Researcher: The target is the ribosomal processing cysteine protease Prp from Clostridia: MVRVEIFEDDAGRIAAFQVEGHAGFGESGEDLVCAAVSVLTQTAVLGLEHHLDASPEVEVDKGRLRCTLPVLTVKNAERAEVILRTMYLGLMAIAENYDQYIQVKMRRWTGC

The starting design is a nanobody, numbered sequentially along its chain: EVQLVESGGGLVQAGGSLRLSCVASGIGIILLRMAWYRQPPGNERDWVATILSKYTNYADSVKGRFTVSRDNAKNTLYLQMNSLEPEDTATYYCWDDVHQIWGQGTLVTVSS

A model of the two together, with the target as the first chain:
Amino acid sequence: MVRVEIFEDDAGRIAAFQVEGHAGFGESGEDLVCAAVSVLTQTAVLGLEHHLDASPEVEVDKGRLRCTLPVLTVKNAERAEVILRTMYLGLMAIAENYDQYIQVKMRRWTGC
Amino acid sequence: EVQLVESGGGLVQAGGSLRLSCVASGIGIILLRMAWYRQPPGNERDWVATILSKYTNYADSVKGRFTVSRDNAKNTLYLQMNSLEPEDTATYYCWDDVHQIWGQGTLVTVSS
């Protein structure tokens, strides 16, 4: 099962996200979900790097990706929200039909 | 169809260096998360290094000695291995996180 945590700040904007757990060599449905989640979340990281003046803080290791927004100007915060909300919409679309392979949870961002 | 082909393995004396290559065929593979793993004789496959964009991470056992990098124009992932030790003897595998595929492996043997 792939686990995605989305962290929202007090304004309801996405401030960070974390992805962990792999289907690995599971059923073919699990492999598809892992690939889809990987593309959505990793492309969001590339989008943040490309469109923001400040790079996100990113931790990568085996089976885990954590991305945390830095302090942003108003303009860059709007860009980041569009990118990350689009990622979230894609993840929810996957979860709607594949809830045995993916779990998406919203959490309050506490700065850590 | 996406394929990964590792090369650059061989026999090297302890203290030596090798550079492994992983050439990807198919679309845009090197832009997202790629990794190196190794499988010592008679053991499980162990994580070595991960790269996503400019973000990298390494297993503690290779930190400071190994460097993962990539050349997007050549669709090639590299692993520069310095200060090799006999314990580094293994078959080294390239991993594509998006497509969930392994390469064939390249054997590295470090003699004392």

Modeller: All structures and binding effects here are computational predictions, with no experimental measurements behind them.

Researcher: The first step is Asp97Leu, in the nanobody's CDR3. What happens?

Modeller: It is predicted to be severely damaging. Asp97 hydrogen-bonds to Ser38 and Gln42 on a target helix, and with leucine the nanobody has no reliable placement. Leucine is similar in size but has no polar side-chain atoms, so losing those bonds is a likely cause. The starting sequence remains the working design.

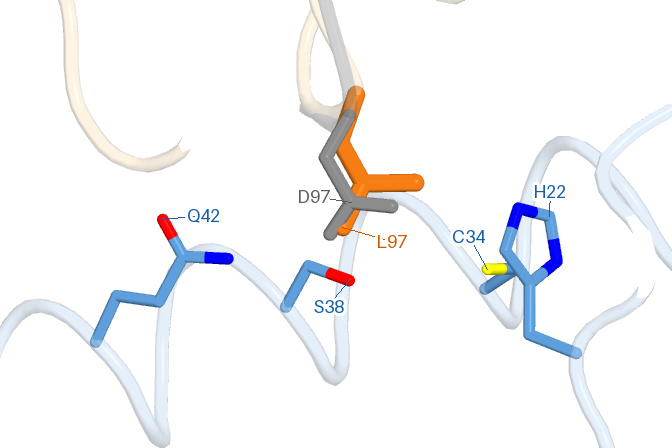
Asp97Leu beside target His22, Cys34, Ser38 and Gln42, with the old side chain gray, the new one orange and target residues blue. Here and below, any dashes link polar atoms that lie close in one sampled model; the discussion ignores those that don't recur across predictions.

Researcher: What about Leu32Glu + Tyr55Leu + Gln100Glu, one substitution in each CDR?

Modeller: Predicted binding is greatly reduced, so none is kept. Leu32 rests against the target's Gln42 and Leu46, while Gln100 only grazes its Gly24, Asp31 and Cys34. Tyr55 packs against target Glu49 and Val58 and hydrogen-bonds to Glu49 and the Pro56 backbone. The variant's position is too uncertain to show new contacts or single out a cause.

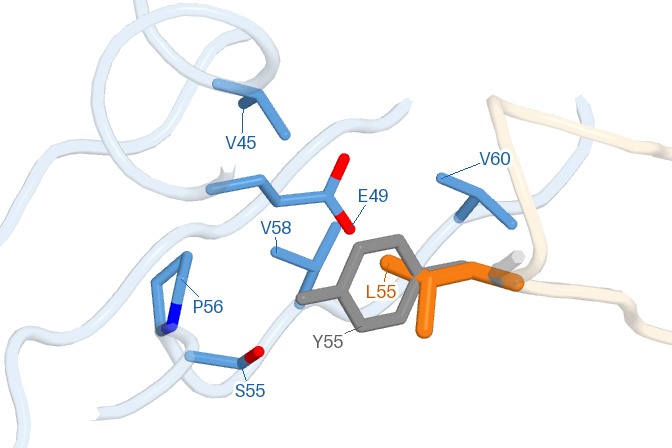
Tyr55Leu, laid onto the earlier design's pose, near target Glu49, Pro56 and Val58.

Researcher: And Ser53Trp + Tyr55Ile + Asn57Phe, all in CDR2?

Modeller: That variant is predicted to bind far worse, and it is dropped. Ser53 and Tyr55 hydrogen-bond to the target's Glu49, and Asn57 to the backbone of its Val60. No dependable bound arrangement emerges with the replacements. Swapping these polar groups together for largely hydrophobic ones may remove what aligns the loop.

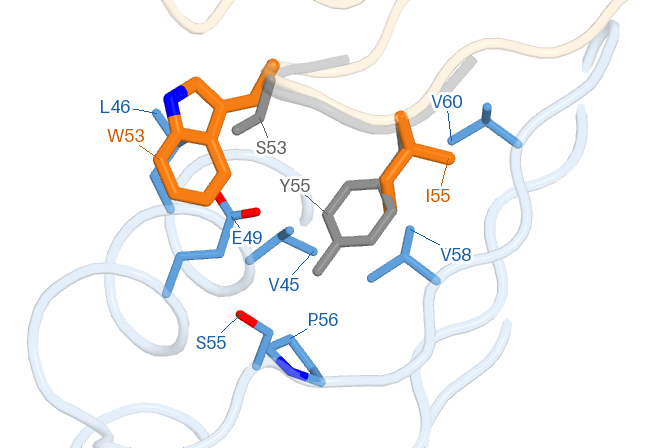
Tyr55Ile and Ser53Trp, laid onto the earlier design's pose, near target Leu46, Glu49, Pro56 and Val58.

Researcher: How does Lys54Arg + Asp97His + Gln100Ile fare?

Modeller: The predicted effect is strongly negative, with no trustworthy pose, so the working design stands. Lys54 hydrogen-bonds to target Ser55, and arginine preserves its charge. Gln100 has little contact to lose. Histidine removes the carboxylate facing target Ser38 and Gln42, which makes it a suspect, though its part isn't isolated.

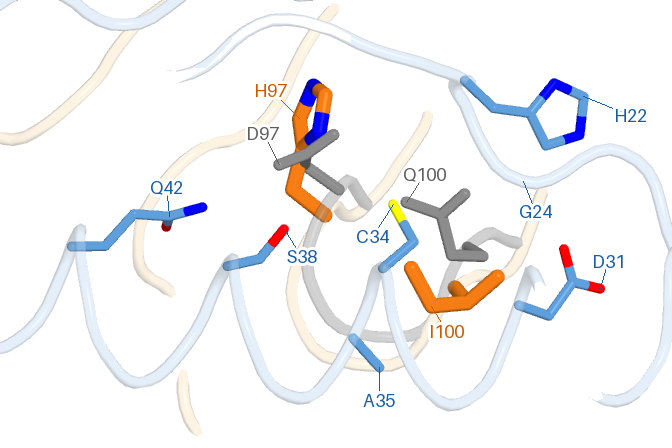
Gln100Ile and Asp97His near target His22, Asp31, Cys34, Ser38 and Gln42.

Researcher: Next is Lys54Arg + Thr56Ser + Val98Lys.

Modeller: Predicted binding is much weaker, and these are set aside too. Besides the Lys54 bond, the starting design has Thr56 brushing target Val60 and Val98 packing against target Val39. The variant can't be placed with confidence. A long, charged lysine may suit that hydrophobic contact poorly, but Lys54Arg appears in this step and the previous one, so it could also contribute.

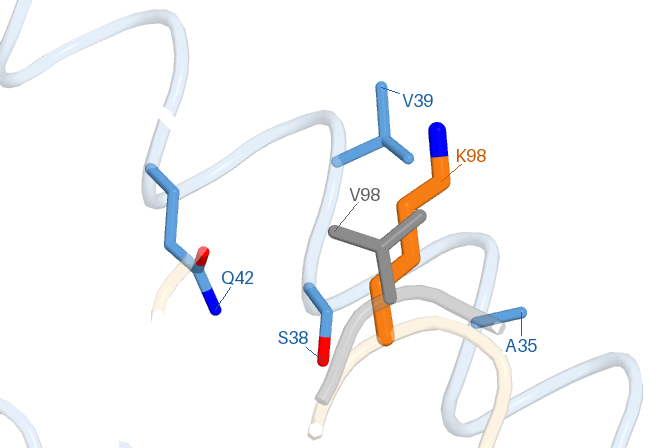
Val98Lys, laid onto the earlier design's pose, near target Ala35, Ser38, Val39 and Gln42.

Researcher: What does Leu31Thr + Leu32His + Ser53Gly do, across CDR1 and CDR2?

Modeller: It is predicted to be damaging and isn't carried forward. Thr31 sits more snugly on target Leu46 than Leu31 does, but His32 loses the packing against Leu46 and only skims the target's Gln42. Gly53 gives up the bond to target Glu49. New contacts elsewhere, including Asn57 with target Asp61 and Trp95 with target Ala23, apparently don't compensate.

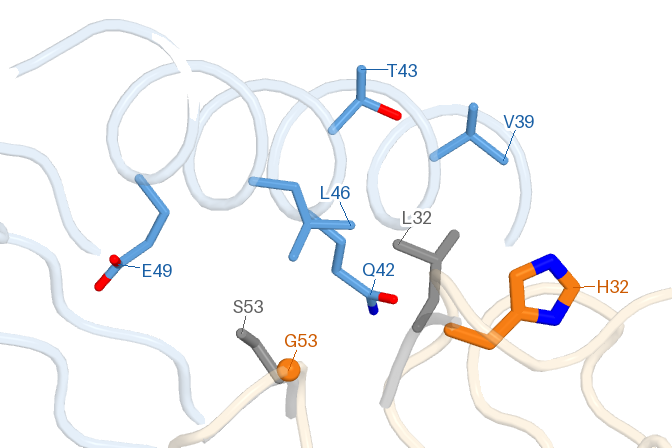
Leu32His and Ser53Gly near target Gln42, Leu46 and Glu49.

Researcher: What about Thr50Tyr alone, in CDR2?

Modeller: It is predicted to bind worse, so threonine stays. Thr50 packs against Val60 on a target strand, and tyrosine extends that contact to Asp61 and Lys62. The contacts don't explain the loss, but they show that touching more of the target need not help.

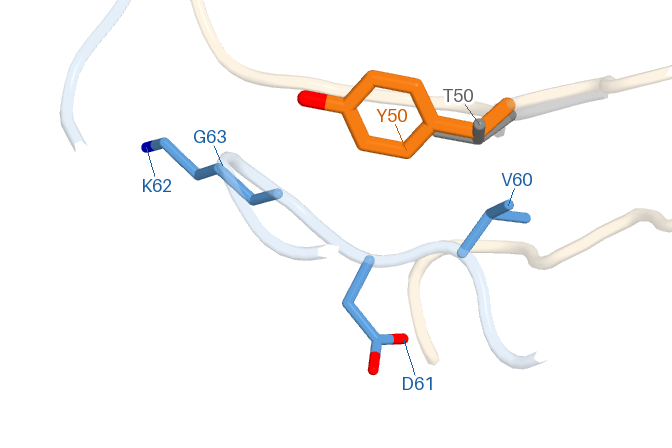
Thr50Tyr beside target Val60, Asp61, Lys62 and Gly63.

Researcher: And Ser53Asp + Asp97Gly + Gln100Asn?

Modeller: Predicted binding is sharply reduced, no credible pose remains, and nothing is kept. Glycine has no side chain to bond with target Ser38 and Gln42. Aspartate puts a negative charge where Ser53 bonds to the target's Glu49, inviting repulsion. Either could matter, and an effect from shortening the lightly engaged Gln100 can't be excluded.

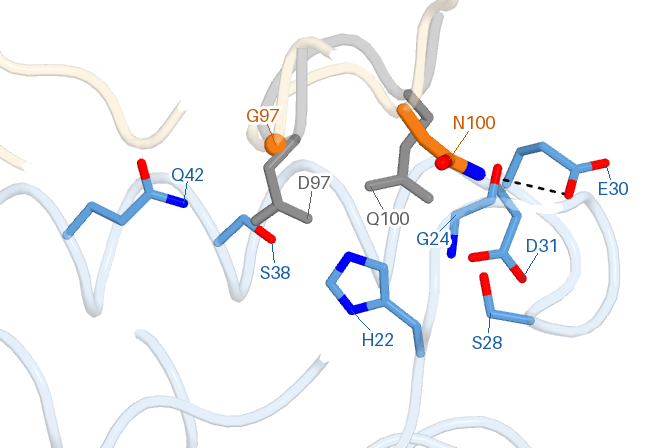
Gln100Asn and Asp97Gly near target His22, Gly24, Asp31, Ser38 and Gln42.

Researcher: What is the effect of Leu52Ile, in CDR2?

Modeller: It is predicted to be highly damaging, so leucine stays. Leu52 lies between the target's helix and strand, against Gln42 and Val60, whereas the isoleucine variant has no well-defined placement. The two are equal in size and similarly hydrophobic, which points to shape: isoleucine branches next to the backbone and may fit badly here.

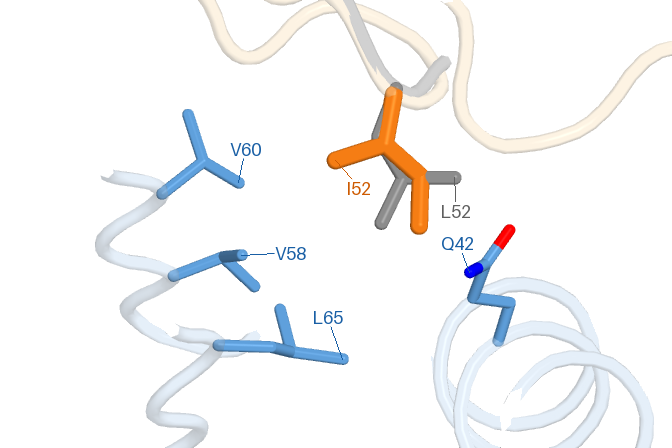
Leu52Ile among target Gln42, Val58, Val60 and Leu65.

Researcher: What happens with Tyr55Leu by itself?

Modeller: Predicted binding is far weaker, and we keep tyrosine. The pose again becomes unreliable, so this substitution is enough to produce the kind of loss seen in the second step. Leucine can't reproduce the hydrogen bonds to target Glu49 and the Pro56 backbone, and it lacks the flat ring that lies against Glu49 and Val58. Both features may matter.

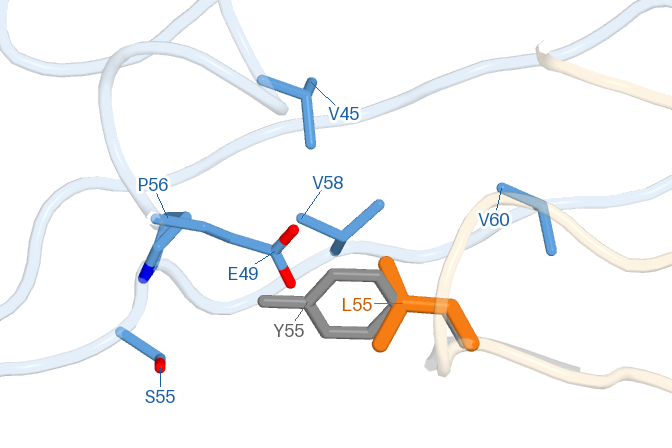
Tyr55Leu, laid onto the earlier design's pose, near target Val45, Glu49, Pro56 and Val58.

Researcher: How about Leu52Met?

Modeller: It is predicted to be tolerated, with essentially no change. Methionine keeps leucine's contacts with target Gln42 and Val60 and reaches Val45 and Leu65 as well. Elsewhere, Gln100 settles against target Ala35. A flexible, unbranched chain seems to fit where isoleucine doesn't, but with no clear gain the working design keeps Leu52.

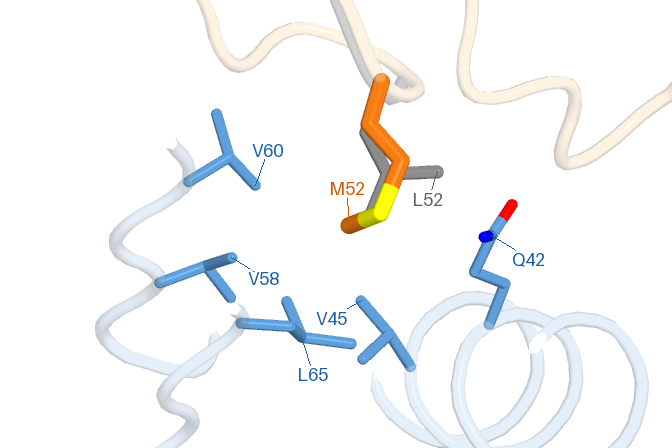
Leu52Met among target Gln42, Val45, Val60 and Leu65.

Researcher: And Arg33Met, in CDR1?

Modeller: Predicted binding is improved, and Met33 enters the working design. Arg33 hydrogen-bonds through its own backbone to target Gln42 and through its side chain to the backbone of target Arg64. Methionine keeps the first, loses the second, and packs against Gln42 and Val60. This partly hydrophobic surface probably prefers a neutral chain to a charge that is costly to bury.

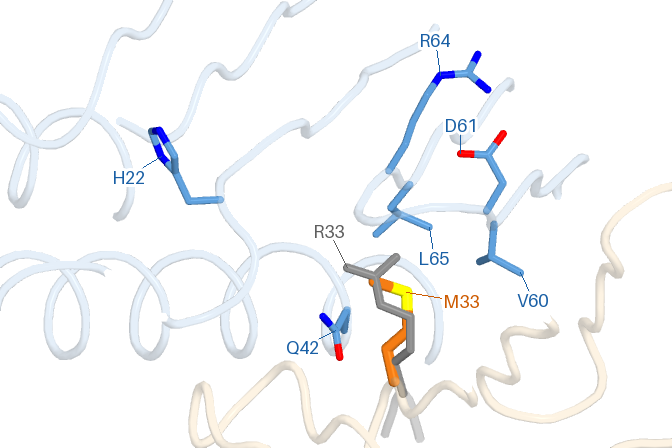
Arg33Met near target Gln42, Val60, Arg64 and Leu65.

Researcher: On that background, what does Asp97Thr do?

Modeller: The predicted effect is very negative, so aspartate stays. Threonine still hydrogen-bonds to target Gln42, but its link to Ser38 comes from the nanobody's backbone. A small polar residue is apparently insufficient. Together with the leucine result, this suggests that the carboxylate's charge or geometry matters.

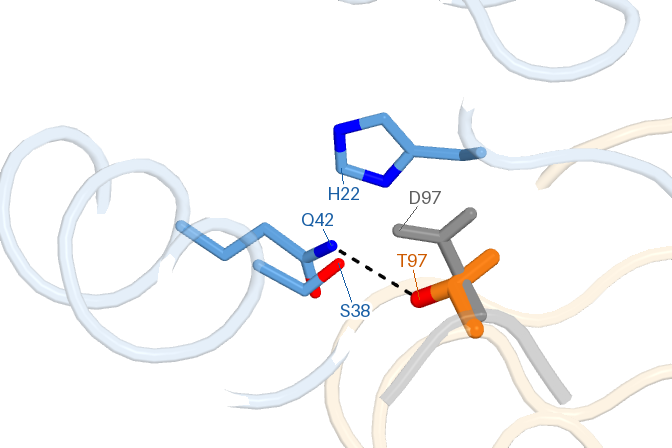
Asp97Thr beside target His22, Ser38 and Gln42.

Researcher: Next is Leu32Tyr, in CDR1.

Modeller: It is predicted to be advantageous and joins Met33 in the working design. Tyrosine keeps the packing against target Gln42 and Leu46, and adds both packing and a hydrogen bond with Thr43. Its ring and hydroxyl plausibly suit this mixed hydrophobic and polar helix face. At target Glu49, Tyr55 also gains a hydrogen bond while Lys54 loses its packing.

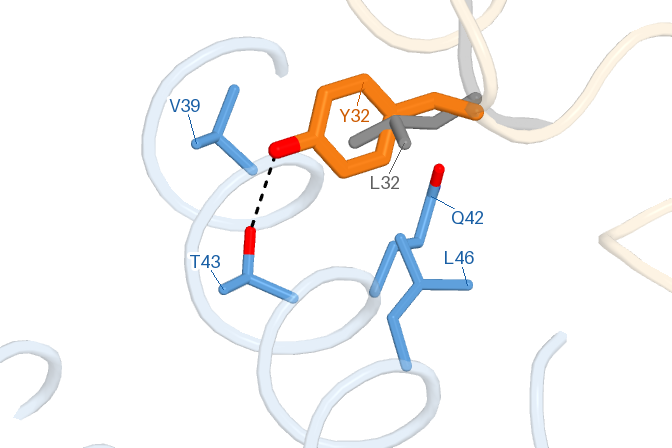
Leu32Tyr against target Val39, Gln42, Thr43 and Leu46.

Researcher: What about Ile29Ala + Leu52Phe + Ser53Met, across CDR1 and CDR2?

Modeller: Predicted binding is stronger, and all three are carried forward. Position 29 has no lasting target contact before or after. Phe52 adds target Val45 and Leu65 to leucine's contacts, and Met53 trades the hydrogen bond to target Glu49 for packing against Leu46 and Glu49. Tyr32 loses packing with target Thr43, Tyr55 with target Glu49, and Lys54 its bond to target Ser55. Better hydrophobic filling may outweigh those losses, but no single substitution can be credited.

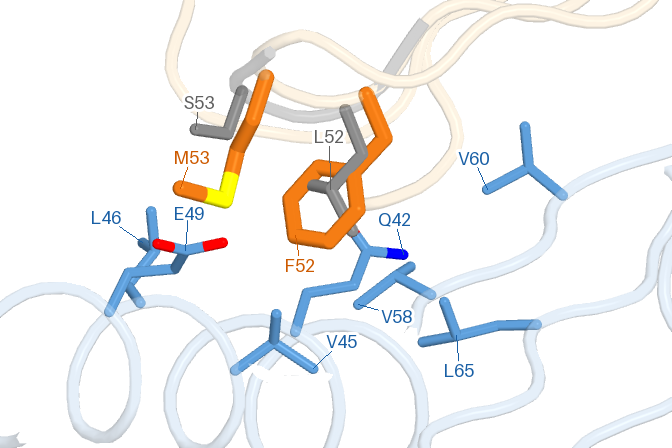
Leu52Phe and Ser53Met near target Gln42, Val45, Leu46, Glu49, Val60 and Leu65.

Researcher: What does the reversal Met53Ser do?

Modeller: Predicted binding is about unchanged, so the working design retains Met53. Serine exchanges methionine's packing for the bond to target Glu49. Phe52 now touches target Leu46, and the Lys54 bond and Tyr55 packing return. The previous gain therefore probably owes little to Met53. Phe52 is the likelier source, although it hasn't been separated from Ala29.

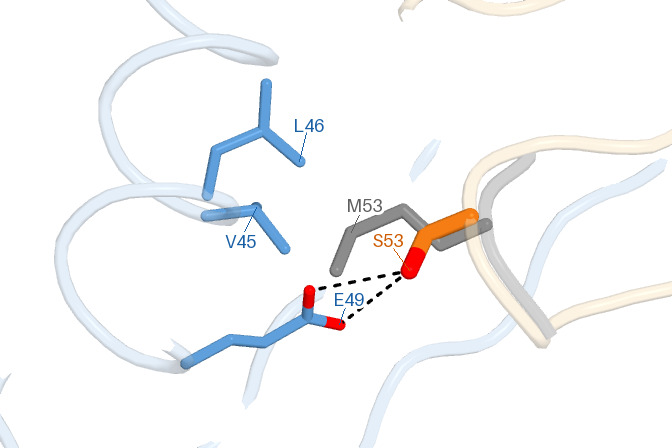
Met53Ser beside target Val45, Leu46 and Glu49.

Researcher: And Leu31Ile + Asn57Ser + Asp97Ile, one in each CDR?

Modeller: The variant is predicted to bind worse and is dropped. Position 31 only grazes target Leu46 either way. Ser57 keeps the bond to the target's Val60 backbone but loses contact with Asp61. Asp97, which now bonds to target His22 as well as Ser38 and Gln42, gives way to an isoleucine packing against His22 and Cys34. Tyr55 also loses its bond to target Pro56. The lost polar contacts are a plausible cause, though their shares are unknown.

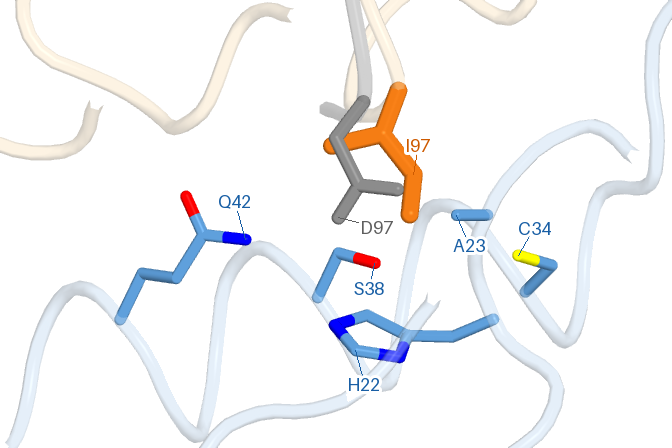
Asp97Ile near target His22, Cys34, Ser38 and Gln42.

Researcher: How does Tyr32Ile + Met33Glu + Val98Leu turn out, in CDR1 and CDR3?

Modeller: Predicted binding is heavily reduced, and the working design stands. Ile32 still touches target Gln42 but loses Leu46 and the Thr43 bond. Glu33 loses the backbone bond to Gln42 and the packing Met33 now makes with target Val60 and Leu65. Leu98 keeps target Val39 but loses Ser38. CDR1 largely disengages, which could explain the result despite some new contacts elsewhere.

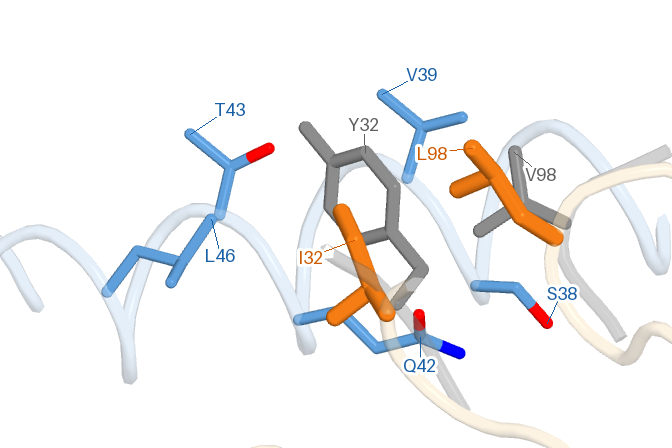
Val98Leu and Tyr32Ile near target Ser38, Val39, Gln42, Thr43 and Leu46.

Researcher: What about Phe52Trp + Tyr55Trp + Asp97Tyr, in CDR2 and CDR3?

Modeller: The combination is predicted to be very damaging and isn't kept. Trp52 gains target Leu46 but loses Val60. Trp55 packs against target Val45, Val58 and Val60 without tyrosine's hydrogen bonds. Tyr97 turns toward target Gly63, abandoning His22 and Gln42 and holding Ser38 through its backbone. Tyr32 loses its bond to target Thr43, while Lys54 gains a salt bridge with target Glu49. The larger rings seem to disrupt the polar network, though none is tested alone.

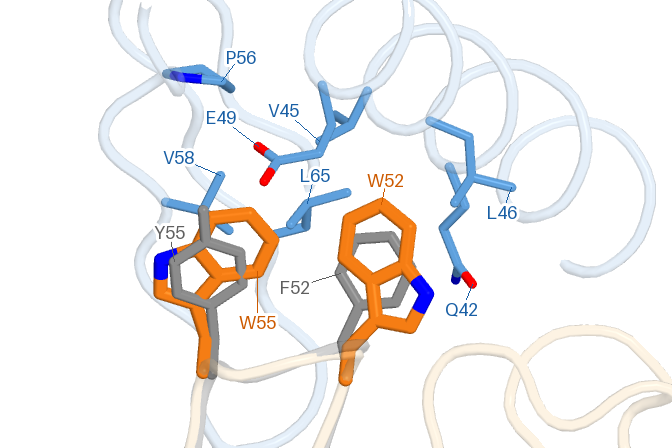
Phe52Trp and Tyr55Trp near target Gln42, Val45, Leu46, Glu49, Val58 and Leu65.

Researcher: Which design is best overall?

Modeller: The one carrying Ile29Ala + Leu32Tyr + Arg33Met + Leu52Phe + Ser53Met. It is predicted to bind far better than the start, with a confidently modelled interface.

Its sequence is: EVQLVESGGGLVQAGGSLRLSCVASGIGAILYMMAWYRQPPGNERDWVATIFMKYTNYADSVKGRFTVSRDNAKNTLYLQMNSLEPEDTATYYCWDDVHQIWGQGTLVTVSS

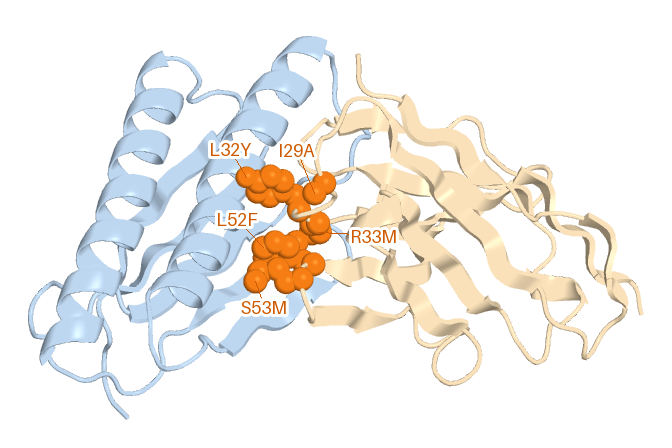
The whole final complex, with the target pale blue, the nanobody pale orange and side chains that differ from the start shown as orange spheres.

Researcher: What does this target want from a binder?

Modeller: The predictions favor polar anchors around a hydrophobic centre. The anchors are the nanobody's Asp97, bonding to target His22, Ser38 and Gln42, and its Tyr55, bonding to target Glu49 and the Pro56 backbone. Every variant replacing either has weaker predicted binding.

In the centre, they favor Met33 and, with less direct evidence, Phe52, which together cover the surface formed by target Gln42, Val45, Val60 and Leu65. Tyr32 adds a ring against target Leu46 and a hydrogen bond to Thr43. Nanobody position 53 accepts serine or methionine.

Around these, Asn57 bonds to the target's Val60 backbone, Val98 meets target Val39, and the framework's Trp47 and Trp102 rest against target Lys62 and Phe25 respectively, though none of these is tested alone.

The predictions argue against isoleucine at nanobody position 52, tyrosine at 50 and, on weaker evidence, charged residues at 32, 33 or 98. Above all, they favor keeping the hydrogen bonds of Asp97 and Tyr55 over trading them for extra hydrophobic contact.